Design review of a minibinder against a Lysobacter META domain-containing protein

The target was a META domain-containing protein from an unclassified Lysobacter, or possibly one domain of it: MKIQAAVLSCLLAGCAASQSGAPATSPPQLEGTTWSLATATDSKGVIAALVNKPGKPLSVQFEAGRIGVRETCNVLNGQYVLTGNTMKIDRMISTMMACEPALMQADSEIARQLEGSSKVDMAGEQLVLKTAQGATLSFDRK

The starting design was an 81-residue minibinder: QPPPKLPGAEFLLAYKETDKDDGDIIYYYLYAAKKKEDGKDRYYYIIVKVKKGKKEIYTYPFKKIDFNESVDFFMEFLKKQ

Predicted starting complex, target first:
Amino acid sequence: MKIQAAVLSCLLAGCAASQSGAPATSPPQLEGTTWSLATATDSKGVIAALVNKPGKPLSVQFEAGRIGVRETCNVLNGQYVLTGNTMKIDRMISTMMACEPALMQADSEIARQLEGSSKVDMAGEQLVLKTAQGATLSFDRK
Amino acid sequence: QPPPKLPGAEFLLAYKETDKDDGDIIYYYLYAAKKKEDGKDRYYYIIVKVKKGKKEIYTYPFKKIDFNESVDFFMEFLKKQ
């Protein structure tokens, strides 16, 4: 079980170190949150299509069991299911606007990364997804 | 591939996937249509499934709600494919 305990459990258990050997935690609470992409890497390094796109960093929003992607070319949406710290998204659907190529490449790449099962690590102001495609996507809370 | 033109319908959402059996691309397009029938507005979702240029068209009566409702409807349709 990789779910980290609530801070209260760490305090009561008298954790061995000030870094807190984190005991079992609550499952990540994605619903109602919005996150801005900070970094994206895979085995080849930076995923340029996600990081070097023009405009604001792309963002993801979790609402009503859906994940939405904004600040790319199209509005992308999927349904997410969170089991423990594994988030599964079967399909990403989208509008079909034409934009400059870099924005359309961002649409394709973020959809590819989010589809499938990702490991979720959420700590305060940071969300980290380790995707089925082998990427690490790190987001800052908006 | 651009969404097929459907007279009287507004394109909303798309999805594509690779058919596991033969490797061909399957395109799905969701449209909304509003038609007057007996003086009343009637709303429909229309889904066009395209594979190798062949179209399958599915029409569902519906009450117009909002964009999130169309997302949920489309997702439920896709789950059955």
């Amino acid at each position: 079980m990789k779910i980290q305990a609530a801070v209260l459990s760490c305090l009561l258990a008298g954790c061995a170190a000030s870094q807190s050997g984190a005991p079992a935690t609550s499952p990540p609470q994605l619903e109602g949150t919005t996150w801005s992409l900070a970094t994206a890497t895979d085995s080849k390094g930076v995923i340029a299509a996600l990081v070097n796109k023009p405009g604001k960093p792309l963002s993801v929003q979790f609402e009503a069991g859906r994940i939405g992607v904004r600040e790319t070319c199209n509005v992308l949406n999927g349904q997410y299911v969170l089991t423990g710290n594994t988030m599964k998204i079967d399909r990403m659907i989208s509008t079909m606007m034409a934009c400059e190529p870099a924005l359309m490449q961002a649409d394709s790449e973020i959809a590819r990364q989010l589809e499938g099962s990702s490991k979720v690590d959420m700590a305060g102001e940071q969300l980290v997804l380790k995707t089925a495609q082998g990427a690490t996507l790190s987001f800052d809370r908006k | 591939q651009p969404p097929p033109k459907l007279p009287g319908a507004e394109f909303l959402l798309a999805y594509k996937e690779t058919d596991k059996d033969d490797g061909d691309i399957i395109y799905y397009y969701l449209y909304a249509a509003k038609k007057k029938e007996d003086g009343k507005d009637r709303y429909y979702y229309i889904i066009v499934k395209v594979k190798k240029g062949k179209k399958e068209i599915y029409t569902y009566p519906f009450k117009k709600i909002d964009f999130n409702e169309s997302v949920d409807f489309f997702m439920e349709f896709l789950k059955k494919q």

The site combined a target loop, from Arg91 to Met96, with target strand residues Arg66, Asn77, Gly78 and Gln79. The binder's first strand lay along the loop, while its helix covered target Ile93 and reached across to the strands. All effects on binding described here, like the structures behind them, were predicted by computation and not measured. Each step modified the current lead, meaning the best design so far, and was compared with it.

Step 1 made the change Tyr15→Ile in the binder's first strand, where the tyrosine rested against target Arg91, Met92 and Ile93. The variant ranked far worse and could not be placed on the target with confidence. A short, branched side chain probably could not cover the stretch of loop that the ring had spanned.

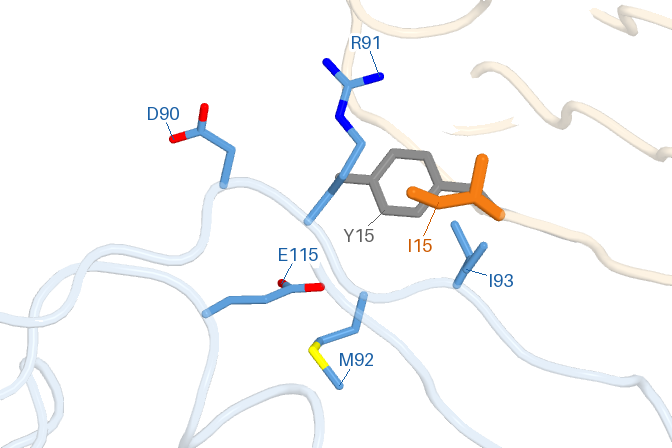
Tyr15→Ile, with the old side chain in gray, the new one in orange, and target residues including Arg91, Met92 and Ile93 in blue. Dashes in these pictures mark polar contacts in a single prediction; a bond that most other predictions lack is treated as absent in the text.

Step 2 paired Glu17→Ala with Val71→Asp. Binder Glu17, on the first strand, only grazed target Arg91, whereas Val71, on the helix, sat against target Asn77 and Ile93. The pair came out far behind in the prediction, with no reliable binding arrangement. Burying a carboxylate beside target Ile93 seemed the likelier cause, although the changes were not separated.

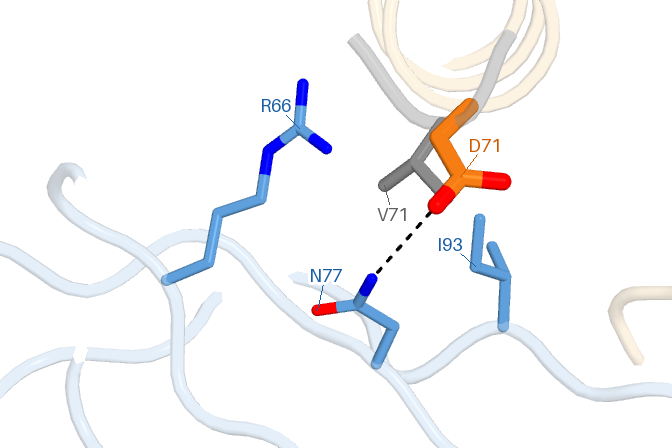
Val71→Asp beside target Arg66, Asn77 and Ile93.

Step 3 tried Asp72→Leu at a helix position that formed a salt bridge with target Arg66. It ranked worse, and its placement on the target was uncertain. Leucine is close to aspartate in shape but has no charge, suggesting that the charge pairing mattered.

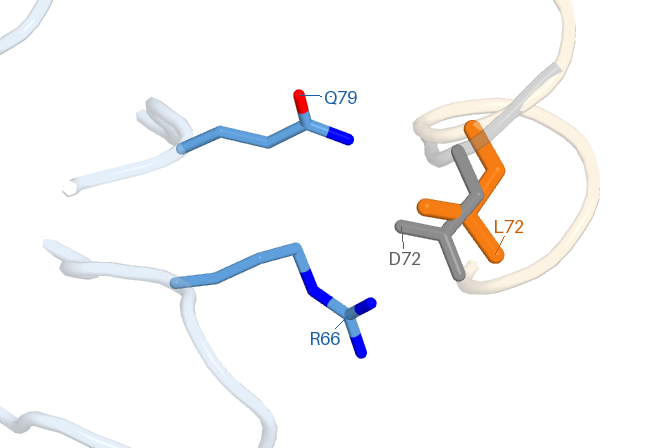
Asp72→Leu near target Arg66 and Gln79.

Step 4 combined Asp72→Tyr and Lys79→Tyr on the helix. The aspartate had paired with target Arg66, and the lysine had hydrogen-bonded to target Gln79. The combination was predicted to be damaging. No dependable complex emerged, so the loss of these polar links was only a plausible explanation.

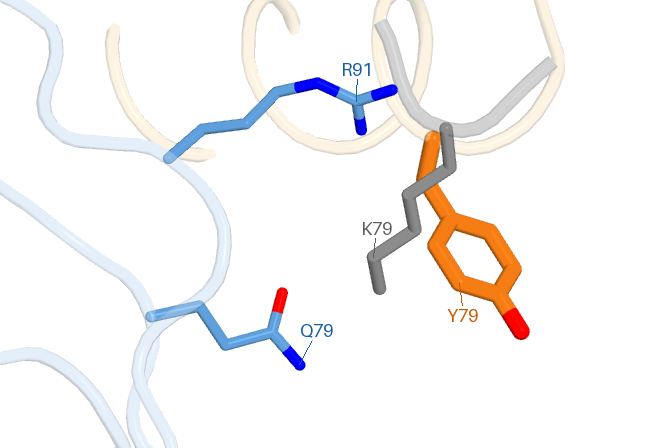
Lys79→Tyr near target Gln79 and Arg91.

Step 5 introduced Leu13→Phe in the first strand, where the leucine touched target Ile93 and Ser94. This design came out far ahead in the prediction and replaced the starting design as the current lead. The phenylalanine kept those contacts and added target Thr95, while binder Asp72 gained a hydrogen bond to target Gln79. The larger, flat ring apparently covered the loop more fully.

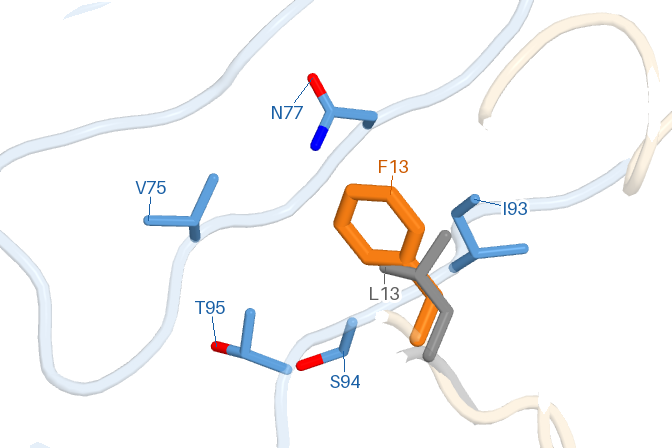
Leu13→Phe with target Val75, Asn77, Ile93, Ser94 and Thr95.

Step 6 made two helix changes, Phe67→Asn and Met75→Leu. The phenylalanine only brushed target Arg70 and Asn77, while the methionine lay against target Gly78, Gln79, Arg91 and Ile93. The result ranked better, and both changes were carried forward. Binder Leu75 kept the methionine's partners, Asn67 made no lasting contact, and Lys79 lost its hydrogen bond to target Gln79. The contacts did not explain the gain, though the less flexible leucine may have been easier to hold in place.

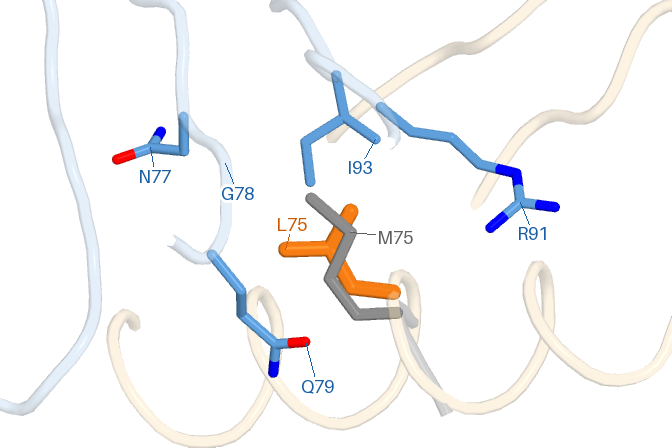
Met75→Leu among target Gly78, Gln79, Arg91 and Ile93.

Step 7 brought together Phe13→Val, Ala14→Leu and Asp72→Glu. Binder Phe13 covered target Ile93 to Thr95, Ala14 touched target Met96 and shared a backbone-to-backbone hydrogen bond with target Ser94, and Asp72 engaged target Arg66 and Gln79. The set was predicted to be severely damaging and gave no trustworthy complex. Losing the ring, crowding the backbone pairing or lengthening the acid could each have contributed.

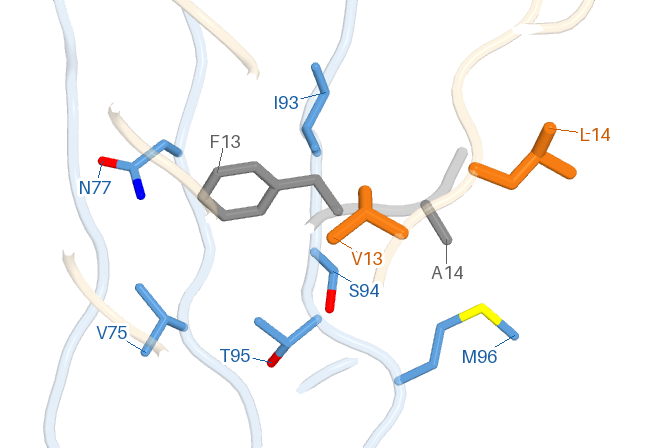
Phe13→Val and Ala14→Leu along target Ile93 to Met96.

Step 8 applied Phe11→Glu in the first strand with Phe74→Tyr and Leu78→Met in the helix. The old residues contacted target Met96, Ile93 and Arg91, respectively. This variant ranked far worse. Each replacement kept its partner, and new polar links appeared, including a salt bridge from binder Glu17 to target Arg91. However, binder Val71 left target Ile93, Leu75 left target Arg91, and Asp72 lost its hydrogen bond to target Gln79. Polar groups beside nonpolar target side chains may have cost more than the new links returned.

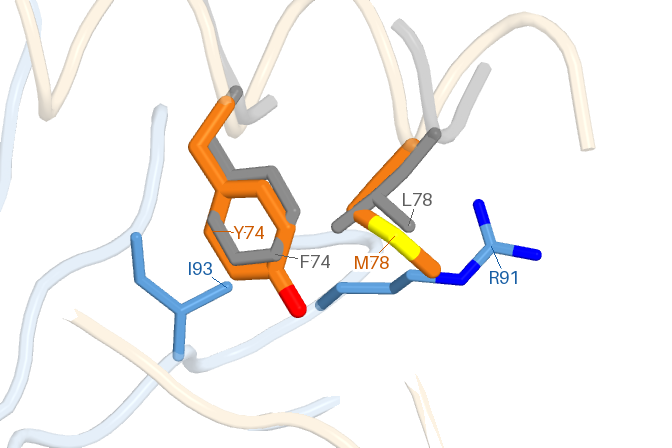
Leu78→Met and Phe74→Tyr beside target Arg91 and Ile93.

Step 9 joined Phe13→Leu to the helix change Glu76→Asp. The ring lay over target Ile93 to Thr95, and the glutamate scarcely reached target Gln79. In the prediction, the design fell far behind. Binder Asp76 and Lys79 hydrogen-bonded to target Gln79, but Asp72 no longer did, and both Leu13 and Val71 were out of contact with target Ile93. Given step 5, removal of the ring was the likelier cause.

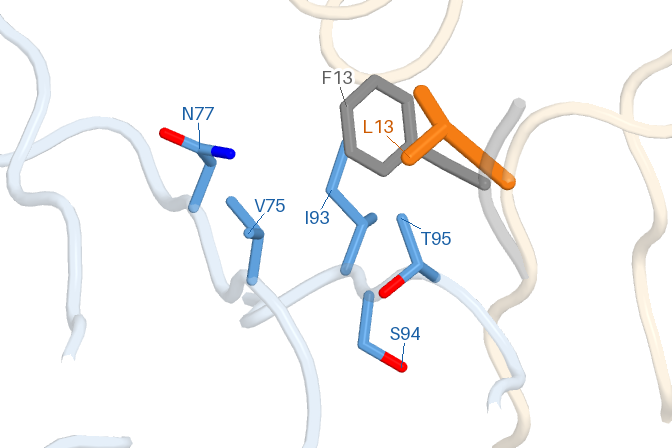
Phe13→Leu next to target Ile93, Ser94 and Thr95.

Step 10 comprised Gln1→Met, Phe11→Pro and Phe13→Tyr. The binder's terminal Gln1 skimmed target Met96, Phe11 rested on that same residue, and Phe13 covered target Ile93 to Thr95. Together the changes were predicted to be advantageous, and this design became the current lead. Binder Pro11 and Tyr13 kept their predecessors' contacts, while Met1 had no stable partner. Nonpolar cover for target Met96 and an aromatic ring on the loop both survived, but nothing in the contacts accounted for the gain or singled out one change.

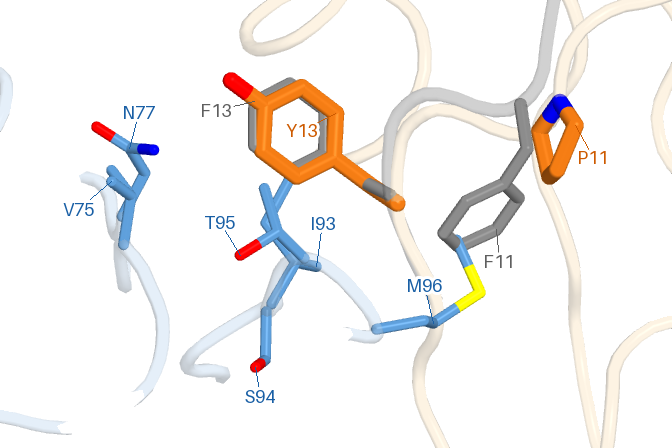
Phe13→Tyr and Phe11→Pro along target Ile93 to Met96.

Step 11 tested Tyr15→Ser, Val71→Phe and Asp72→Ala. The tyrosine spanned target Arg91 to Ile93, the valine met target Arg66, Asn77 and Ile93, and the aspartate bonded to target Arg66 and Gln79. The design ranked far worse. Binder Ser15 hydrogen-bonded to target Arg91 and the Met92 backbone but no longer reached target Ile93. Binder Phe71 kept the valine's partners, while Ala72 and Asn68 both lost hold of target Arg66. The missing ring and acid were likely causes, consistent with steps 1 and 3.

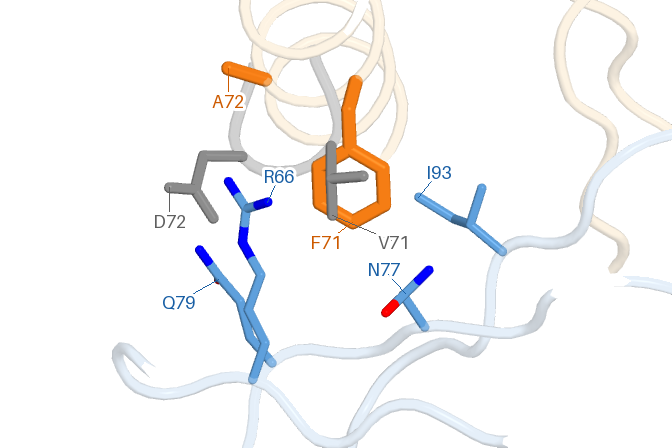
Val71→Phe and Asp72→Ala with target Arg66, Asn77, Gln79 and Ile93.

Step 12 altered the end of the helix with Leu75→Ser, Leu78→Gln and Lys79→Arg. Binder Leu75 contacted target Gly78, Gln79, Arg91 and Ile93; Leu78 leaned on target Arg91 and made a backbone hydrogen bond to it; and Lys79 lightly touched target Gln79 and Arg91. The prediction put this variant far behind. Binder Ser75 retained only target Gln79, while Gln78 stayed on target Arg91. Binder Arg79 gained a salt bridge to target Asp90 and a hydrogen bond to target Gln79, which seemingly could not make up for the lost nonpolar packing.

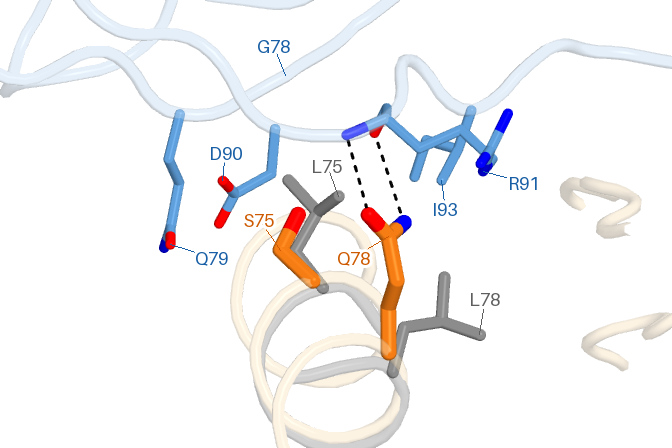
Leu75→Ser and Leu78→Gln near target Gln79, Asp90, Arg91 and Ile93.

Step 13 combined Ile25→Asp, Glu76→Lys and Leu78→Ile. Binder Ile25, on the second strand, had no consistent target contact, Glu76 grazed target Gln79, and Leu78 held target Arg91. The changes were predicted to be damaging. Neither Asp25 nor Lys76 settled against the target, and Ile78 still touched target Arg91 but without the backbone hydrogen bond. New polar links from binder Tyr13 and Glu17 did not compensate. Isoleucine suits helices less well than leucine, though the altered charges could also have been responsible.

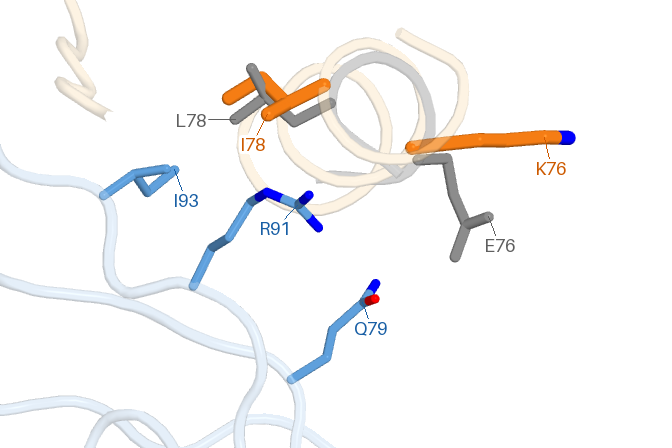
Leu78→Ile and Glu76→Lys with target Gln79, Arg91 and Ile93.

Step 14 paired Glu17→Gly with Asn68→Ser. The glutamate had marginal contact with target Arg91, while the asparagine, on the helix, lay against target Arg66 and hydrogen-bonded to it. This pair ranked worse. Binder Ser68 hardly reached that arginine, Asp72 lost its bond to target Gln79, and Leu75 slipped off target Arg91. Serine may have been too short, or glycine may have loosened the strand.

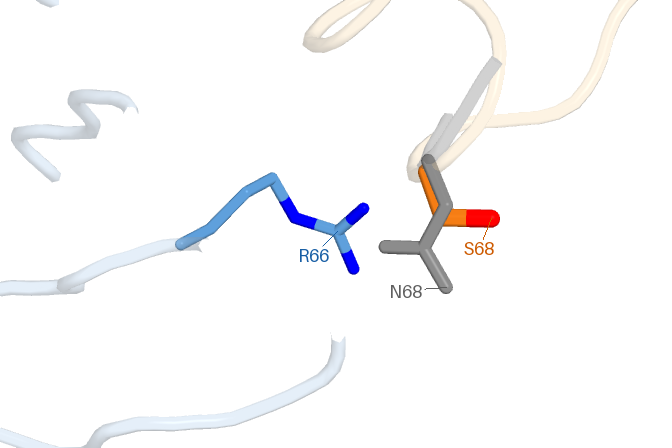
Asn68→Ser beside target Arg66.

Step 15 made the changes Tyr13→Leu and Glu76→Asp, replacing the ring over target Ile93 to Thr95 and an acid at the edge of target Gln79. The variant came out behind in the prediction. Binder Asp76 hydrogen-bonded to target Gln79, but Leu13 touched only target Thr95, and Asn68 and Val71 drew away from target Arg66. As in step 9, reduced coverage of the loop was the probable reason, although both steps shared the change at position 76.

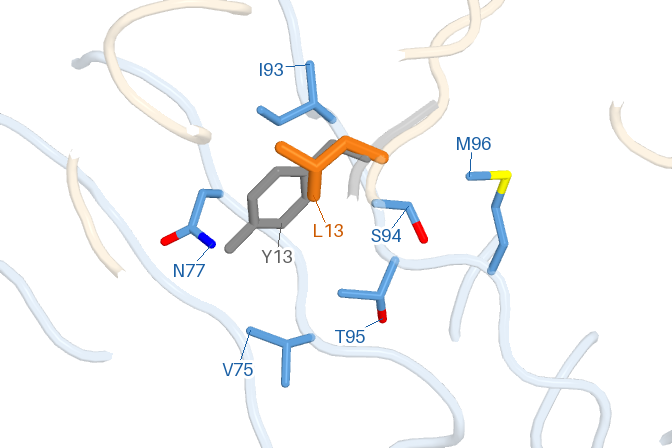
Tyr13→Leu alongside target Ile93, Ser94, Thr95 and Met96.

Step 16 tried Leu75→Tyr alone, where the leucine sat among target Gly78, Gln79, Arg91 and Ile93. It was predicted to be severely damaging. The tyrosine kept those partners, reached target Arg66 and added hydrogen bonds to target Asn77, Gly78 and Arg91. Meanwhile, binder Val71 lost target Asn77, and Asp72 lost its bond to target Gln79. Despite its extra contacts, the bulky ring may have disturbed the seating of the helix.

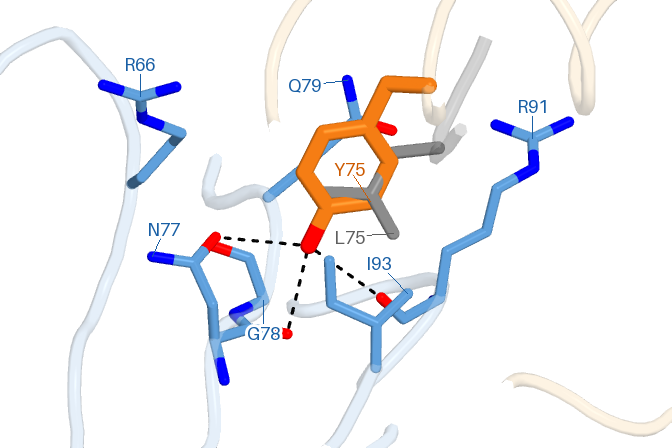
Leu75→Tyr among target Arg66, Asn77, Gly78, Gln79, Arg91 and Ile93.

The best design overall was the one from step 10, which ranked far better than the start and had a confidently predicted interface. It carried Gln1→Met, Phe11→Pro, Leu13→Tyr (by way of phenylalanine), Phe67→Asn and Met75→Leu.

Its sequence was: MPPPKLPGAEPLYAYKETDKDDGDIIYYYLYAAKKKEDGKDRYYYIIVKVKKGKKEIYTYPFKKIDNNESVDFFLEFLKKQ

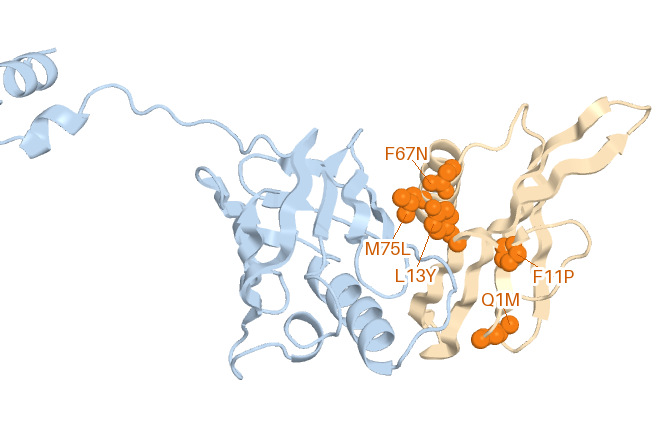
The final complex, with the target in pale blue, the binder in pale orange, and side chains that differ from the start as orange spheres.

Along the target loop, the predictions favored a binder strand with aromatic residues at positions 13 and 15. Phenylalanine at 13 gave the only gain traceable to a single change, and tyrosine served there in the best design. Between the rings, binder Ala14 paired its backbone with target Ser94 and joined binder Pro3, Pro11 and Tyr29 around target Met96.

On the binder helix, the predictions favored nonpolar Val71, Phe74 and Leu75 over target Ile93, Leu78 against target Arg91, and Asn68 and Asp72 as polar partners for target Arg66. Single changes supported the choices at 72 and 75, while the evidence for the others came from combinations. Designs ranked worse when they shrank the residues at 13 or 15, replaced Asp72, put tyrosine at 75 or made the helix's nonpolar face more polar. Extra hydrogen bonds and salt bridges repeatedly failed to offset those losses in the predictions.